Q: What chemical problem does a binder face on this Immunity 26/phosphotriesterase HocA family protein from Arthrobacter?

A: The site mixes exposed hydrophobic side chains with charges of both signs and loop backbone. A binder must cover the greasy parts while satisfying the polar groups it buries. All structures and outcomes here are computed, and none is measured.

Q: The target sequence is: MKDGDVFKIPLGDGRAAVGQVVSSYLSAYYVVIFDFVASEEEVPSLVTEALQSEPLFAGLSRDALFRPGRWQVLENRTVDSRKYLPAYKVGWQVPGEYMVVDFSGERMRPATELEKEILPNRTTLSAAIFEDAVRAHVGLEPWKEFFDELRVGDSVKSADLFDA

The starting minibinder is: DERRRRRRRQVLEQIRILRYLLRNFPFPPRDRMIIQDTLNFFLNYYRYYFGDGDDDDEDAEEDFEEGIRETKQFARRAQ

Co-folded model of the target and the binder:
């Protein structure tokens, strides 16, 4: 899997959604999943339309569904990682101390009080959870409050804090 | 049923081990971050699959097993 890889997400009913790999962290991938569904057979010819759809979910996914080819790579397209990749907070050795880290964890500095409040912890999820969220979004499964945490939103990005 | 209870015990055991490692061993900062990331994975696995009454399935199993291998790797490095 490479940055920009566009992949299809089978829904189990002959349809598929589309996601894109934004970046990687260790053996996990930061994915964006678009508000787009089509028949599984048509999706490869509709990548441009899928990528023009609103981003629906985003987050760090483990790689279990990529390895067997269930989330099949279709093609590679440029992605603006600065738009998506969050910054995180990480608890430190002294209670109450936090560091701010960029997406890759390569850049690290003490967190301000505001950053302690607003920055998320890094959370990597099973790939199956993202697939469940897509099925719930299209009505094949019940919506769960957990899926609200996957929605693309206004989060502080690594670029905002580390790139001038 | 029995698979679900076993999996729940396994997840809780990984959480216990990872917390113990963070509290008791002087890992370098980057390793501490990665241990914390693995702990966060299991905390959310627990919350999603055992907090909401949902069942994990075959699709989730390989990501779970990778998490277990990560835990064992850090536990060995602490030795």
């Amino acid at each position: 899997m490479k940055d920009g890889d566009v992949f299809k997400i089978p829904l189990g009913d002959g349809r598929a959604a589309v996601g894109q790999v934004v970046s990687s962290y260790l053996s996990a991938y930061y994915v964006v999943i678009f508000d787009f569904v089509a028949s599984e057979e048509e999706v490869p010819s509709l990548v441009t339309e899928a990528l023009q759809s609103e981003p629906l979910f985003a987050g760090l996914s483990r790689d279990a569904l990529f390895r067997p080819g269930r989330w099949q790579v279709l093609e590679n397209r440029t992605v603006d990682s600065r738009k998506y990749l969050p910054a995180y907070k990480v608890g430190w050795q002294v209670p109450g101390e936090y560091m701010v880290v960029d997406f890759s964890g390569e850049r690290m500095r003490p967190a301000t009080e505001l950053e302690k409040e607003i920055l998320p912890n890094r959370t990597t999820l099973s790939a199956a959870i993202f697939e469940d969220a897509v099925r719930a979004h299209v009505g094949l499964e019940p919506w769960k409050e957990f899926f609200d945490e996957l929605r693309v939103g206004d989060s502080v990005k690594s670029a905002d804090l580390f790139d001038a | 049923d029995e698979r679900r209870r076993r999996r729940r015990r396994q997840v809780l055991e990984q959480i216990r081990i990872l917390r113990y490692l963070l509290r008791n061993f002087p890992f370098p900062p980057r390793d501490r971050m990665i241990i914390q990331d693995t702990l966060n994975f299991f905390l959310n696995y627990y919350r999603y699959y055992f907090g909401d009454g949902d069942d994990d399935d075959e699709d989730a199993e390989e990501d779970f097993e990778e998490g277990i291998r990560e835990t064992k790797q850090f536990a060995r490095r602490a030795q």

What happens with P29I, D37Y and F41L, in the binder's second helix?

A: The modelled interface deteriorates. I29 touches more of the target around W92, but Y37 trades a salt bridge to target R122 for packing and a hydrogen bond to T124. L41 loses phenylalanine's contacts with target R62 and L125. The whole binder also shifts, so blame is hard to assign.

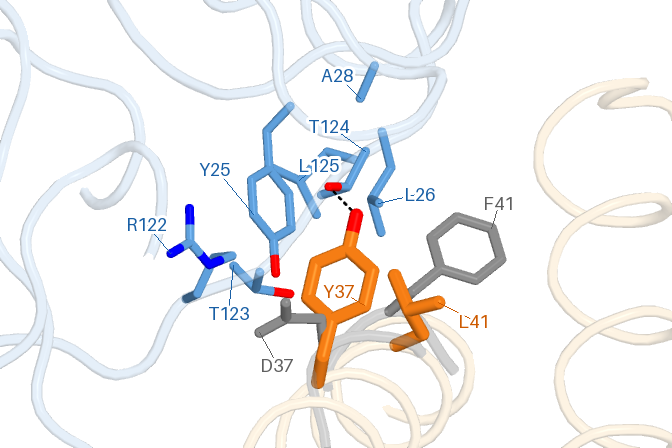
D37Y and F41L near target Y25, R122, T124 and L125, with old side chains gray, new ones orange and target residues blue. In every panel, a dashed line is a polar contact in that particular model; the description keeps to bonds found in a majority of the models.

Q: What about A60T, D63N and E66N, in the third helix?

A: Together they are predicted to be neutral. T60 meets target A64, while N63 loses hydrogen bonds to the backbone of target A64 and A127, and N66 loses one to S27. Removing two acids near the target's own D63 may compensate. The starting design stays.

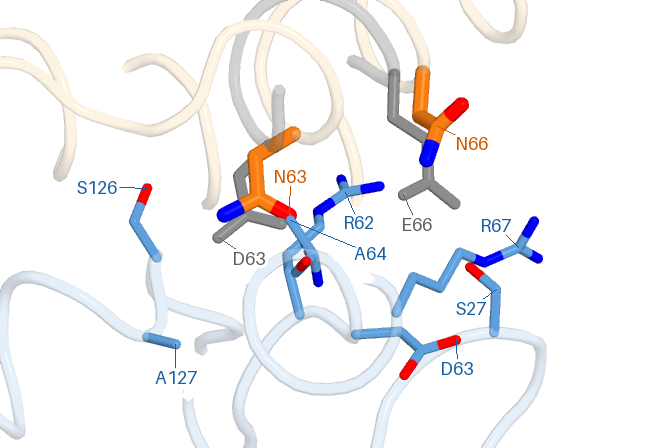
D63N and E66N with target S27, R62, D63, A64 and A127.

Q: And D54V, in the loop between those helices?

A: Predicted affinity increases. The aspartate forms a salt bridge with target K144 but sits close to target D132. Valine rests against K144 without that repulsion, which plausibly outweighs the lost ion pair. This mutant becomes the best design so far.

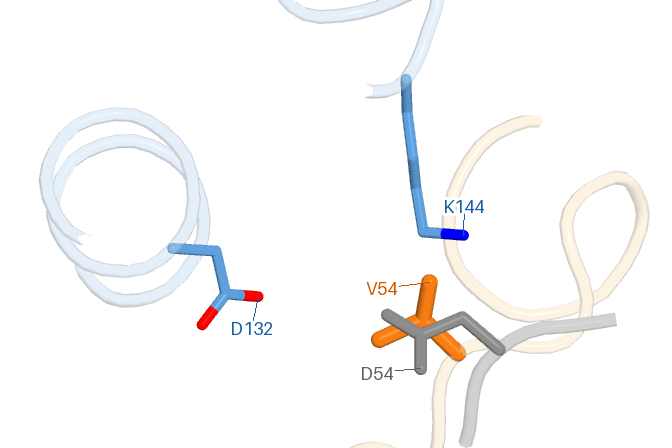
D54V beside target D132 and K144.

Q: With V54 in place, how do I34V, Y45M and Y48Q fare in the second helix?

A: The combination is predicted to be deleterious and is dropped. V34 still touches target L26, and M45 gains contact with L125 and I129. Q48, however, loses tyrosine's hydrogen bond to target D132 and its contact with F147. That is a likely cost, though this mutant doesn't isolate it.

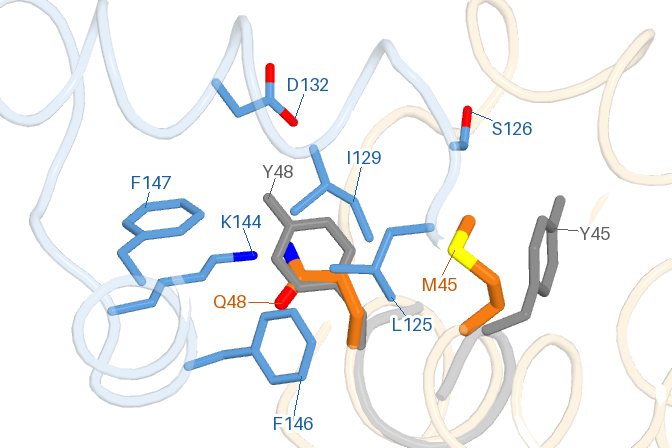
Y48Q and Y45M among target L125, I129, D132, F146 and F147.

Q: What do I34Y, D52L and E66G do?

A: They improve the modelled interface. Y34 reaches target Y25 as well as L26. At the end of the second helix, L52 lies against target F146, which the aspartate only grazes, while G66 gives up a salt bridge to target R67. Better hydrophobic coverage is a reasonable explanation, but the credit is shared. All three join V54 in the best design so far.

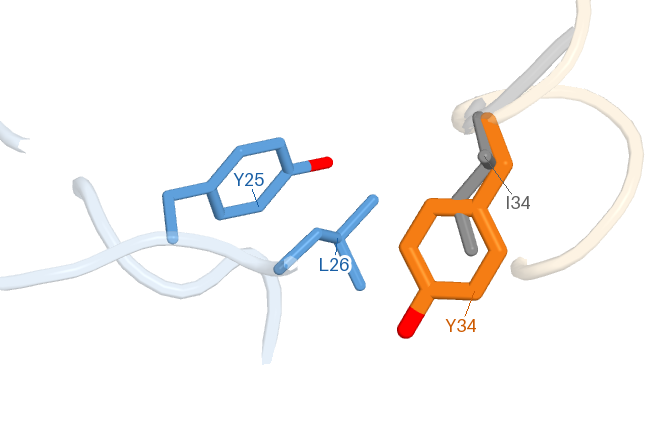
I34Y next to target Y25 and L26.

Q: Suppose Y34I is combined with Y49F and D63E?

A: Predicted affinity decreases, so none is kept. Returning to isoleucine loses the contact between position 34 and target Y25. F49 still meets target I129, and E63 retains the backbone hydrogen bonds to A64 and A127 while adding one to S126. The reversion may matter, but so may the other mutations.

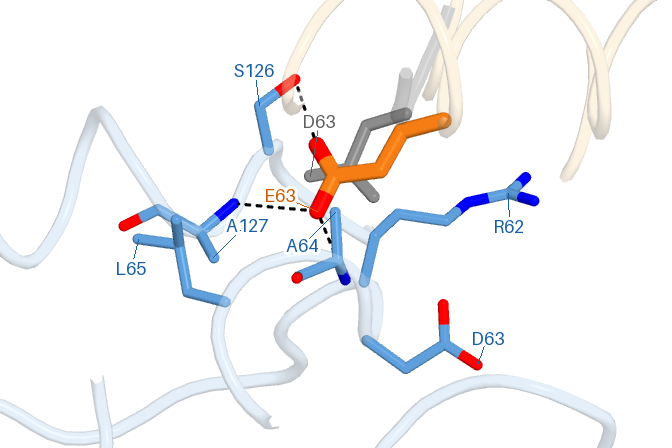
D63E with target R62, A64, S126 and A127.

Q: What about R47Q alone?

A: The modelled interface is about as good as before. Glutamine stays against target F146 from the second helix but loses the salt bridge to E149, suggesting that this ion pair contributes little. R47 stays.

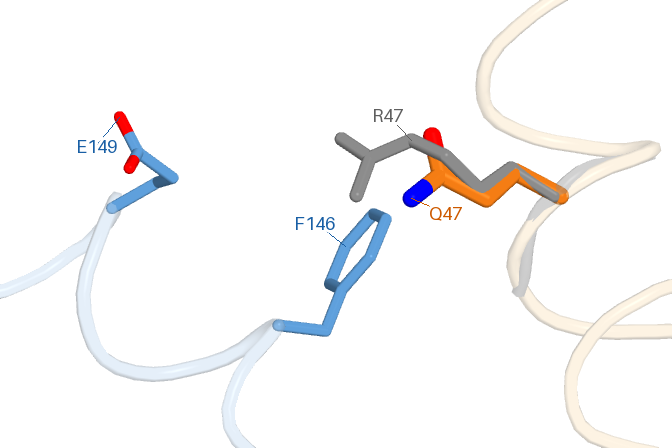
R47Q beside target F146 and E149.

Q: And Q36M, earlier in that helix?

A: It is predicted to be neutral and isn't adopted. Both side chains touch target V90, and methionine also reaches G91. Elsewhere, binder R32 loses its hydrogen bond to the backbone of target W92, possibly cancelling a small gain.

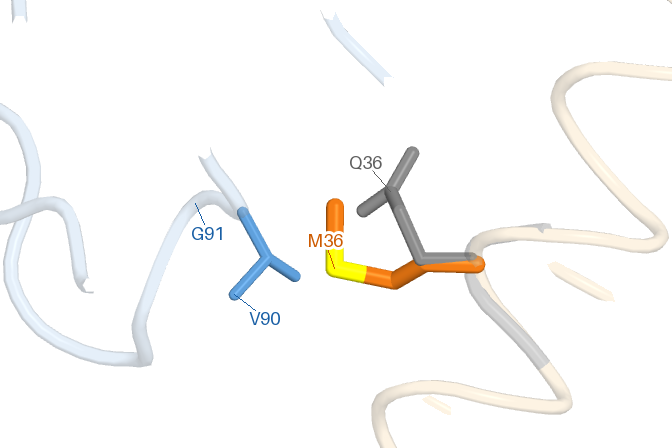
Q36M against target V90 and G91.

Q: How does L52R fare?

A: Predicted affinity falls sharply. Leucine covers part of target F146, whereas arginine finds no lasting partner. Losing that hydrophobic contact and placing a positive charge near target K144 could both contribute. L52 remains.

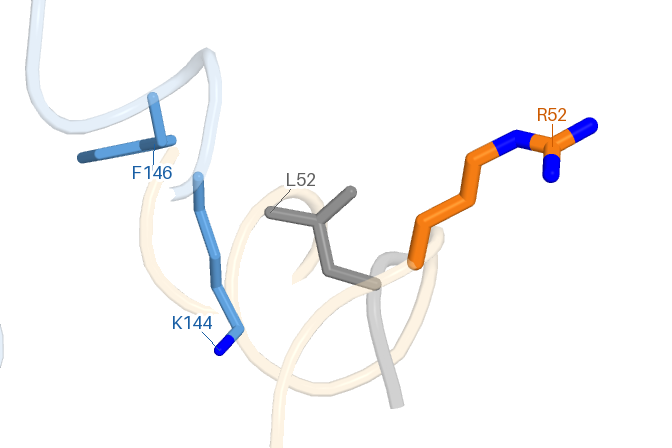
L52R near target K144 and F146.

Q: What comes of Q36P, N44W and G67Y?

A: The modelled interface deteriorates, and the mutant is set aside. W44 spreads from target T123 and L125 to I129 and F146, Y67 meets target R62, and P36 still touches V90. Yet binder P29 loses target W92, and binder M33 loses V90 and V101. Proline may distort the second helix, or the bulky tryptophan may displace it.

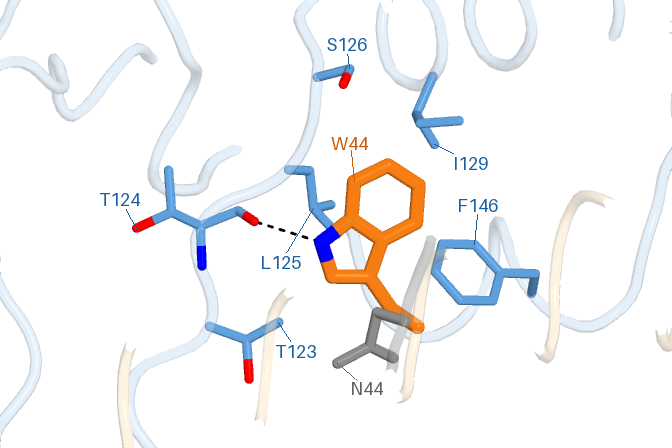
N44W among target T123, T124, L125, I129 and F146.

Q: What about D63Q on the binder?

A: This mutation is predicted to be deleterious, so aspartate stays. Glutamine escapes the like charge of target D63 but loses the hydrogen bonds to the target backbone, including A64 and A127. Those bonds probably help. Still, the neutral mutant containing D63N loses them too, so glutamine's extra length or that mutant's other changes may matter.

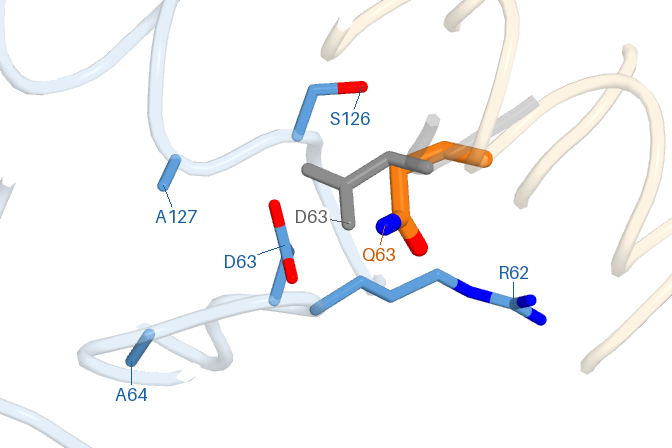
Binder D63Q with target R62, D63, A64 and A127.

Q: And L52F?

A: Predicted affinity is essentially unchanged. Phenylalanine keeps the contact with target F146 and extends to K144 and E145. Either hydrophobic side chain seems adequate here, and leucine is retained.

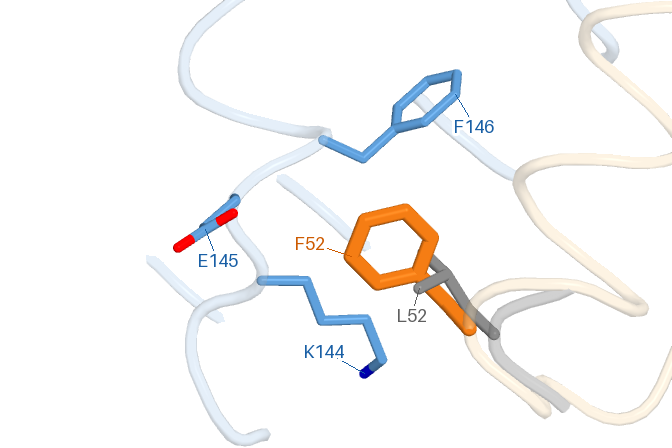
L52F beside target K144, E145 and F146.

Q: What does Y48R do?

A: The modelled interface deteriorates severely, and Y48 stays. Arginine still touches target I129 and F146 but loses F147 and the hydrogen bond to D132, forming no salt bridge in its place. Binder F41 and Y49 also lose hydrophobic contacts. As with glutamine here, the likely problem is losing a ring that fills a greasy patch while its hydroxyl satisfies the acid.

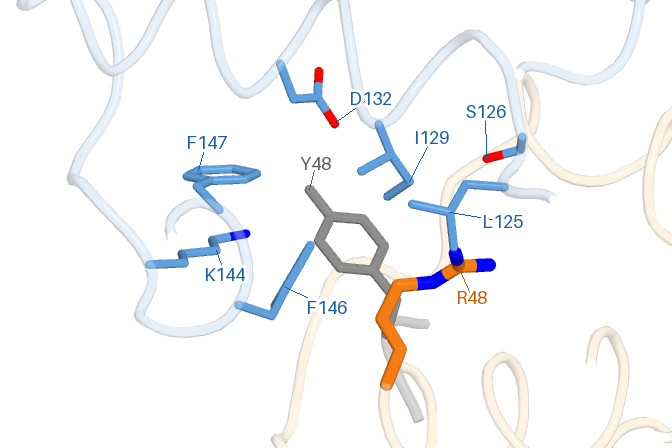
Y48R among target I129, D132, F146 and F147.

Q: How about R32K, near the start of the second helix?

A: It is predicted to make no real difference. Arginine hydrogen-bonds to the backbone of target W92 and touches Q93, while lysine simply leans on W92. The two arrangements appear interchangeable, and R32 is kept.

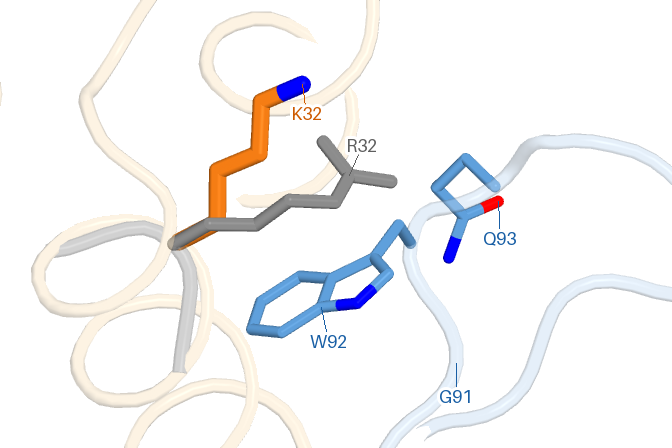
R32K near target G91, W92 and Q93.

Q: And N44F, R47L and A60M together?

A: Predicted affinity decreases. F44 adds target F146 to its contacts, L47 keeps F146 but loses E149, and M60 settles against S126 and A128. Meanwhile, binder F41, D59 and E62 lose contacts with target L125, R67 and A64, respectively. Since R47Q tolerates losing E149, crowding by the larger side chains is a plausible cause.

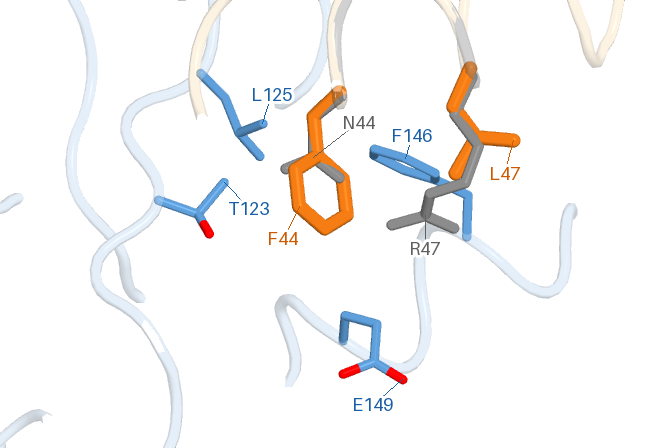
N44F and R47L with target T123, L125, F146 and E149.

Q: Which design comes out best overall?

A: The one carrying I34Y, D52L, D54V and E66G. Its interface is confidently modelled and predicted to be far better than the starting one.

Its sequence is: DERRRRRRRQVLEQIRILRYLLRNFPFPPRDRMYIQDTLNFFLNYYRYYFGLGVDDDEDAEEDFEGGIRETKQFARRAQ

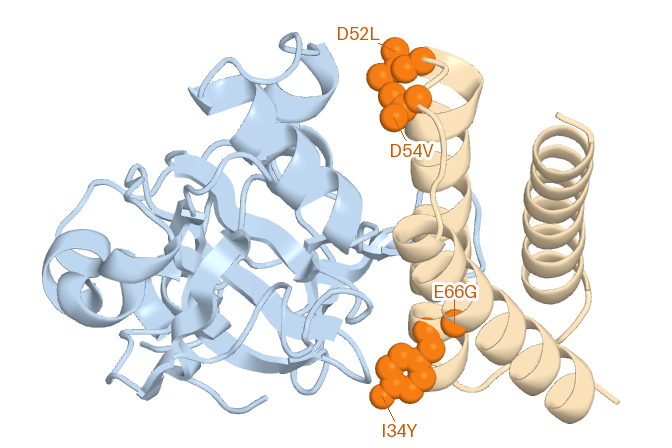
The final complex, with the target pale blue, the binder pale orange and side chains that differ from the start as orange spheres.

Q: What does this target want from a binder?

A: The predictions most clearly favor covering the target's I129, F146 and F147 patch, with tyrosine at binder position 48 also bonding to D132, and leucine or phenylalanine at 52. At 54, they prefer valine to an acid near target D132. In the third helix, they prefer aspartate to glutamine at 63, where it bonds to the target backbone.

Support is less direct for binder Y34 against target Y25 and L26, D37 paired with R122, and F41 against R62 and L125, because these change only alongside other mutations. Binder M33, untested, covers target V90 and V101. Positions 32, 36 and 47 tolerate lysine, methionine and glutamine, respectively.

The predictions argue against arginine at 48 or 52 and, more tentatively, against large aromatics at 44 or proline at 36. They do not reward added contacts that come at the expense of the existing fit.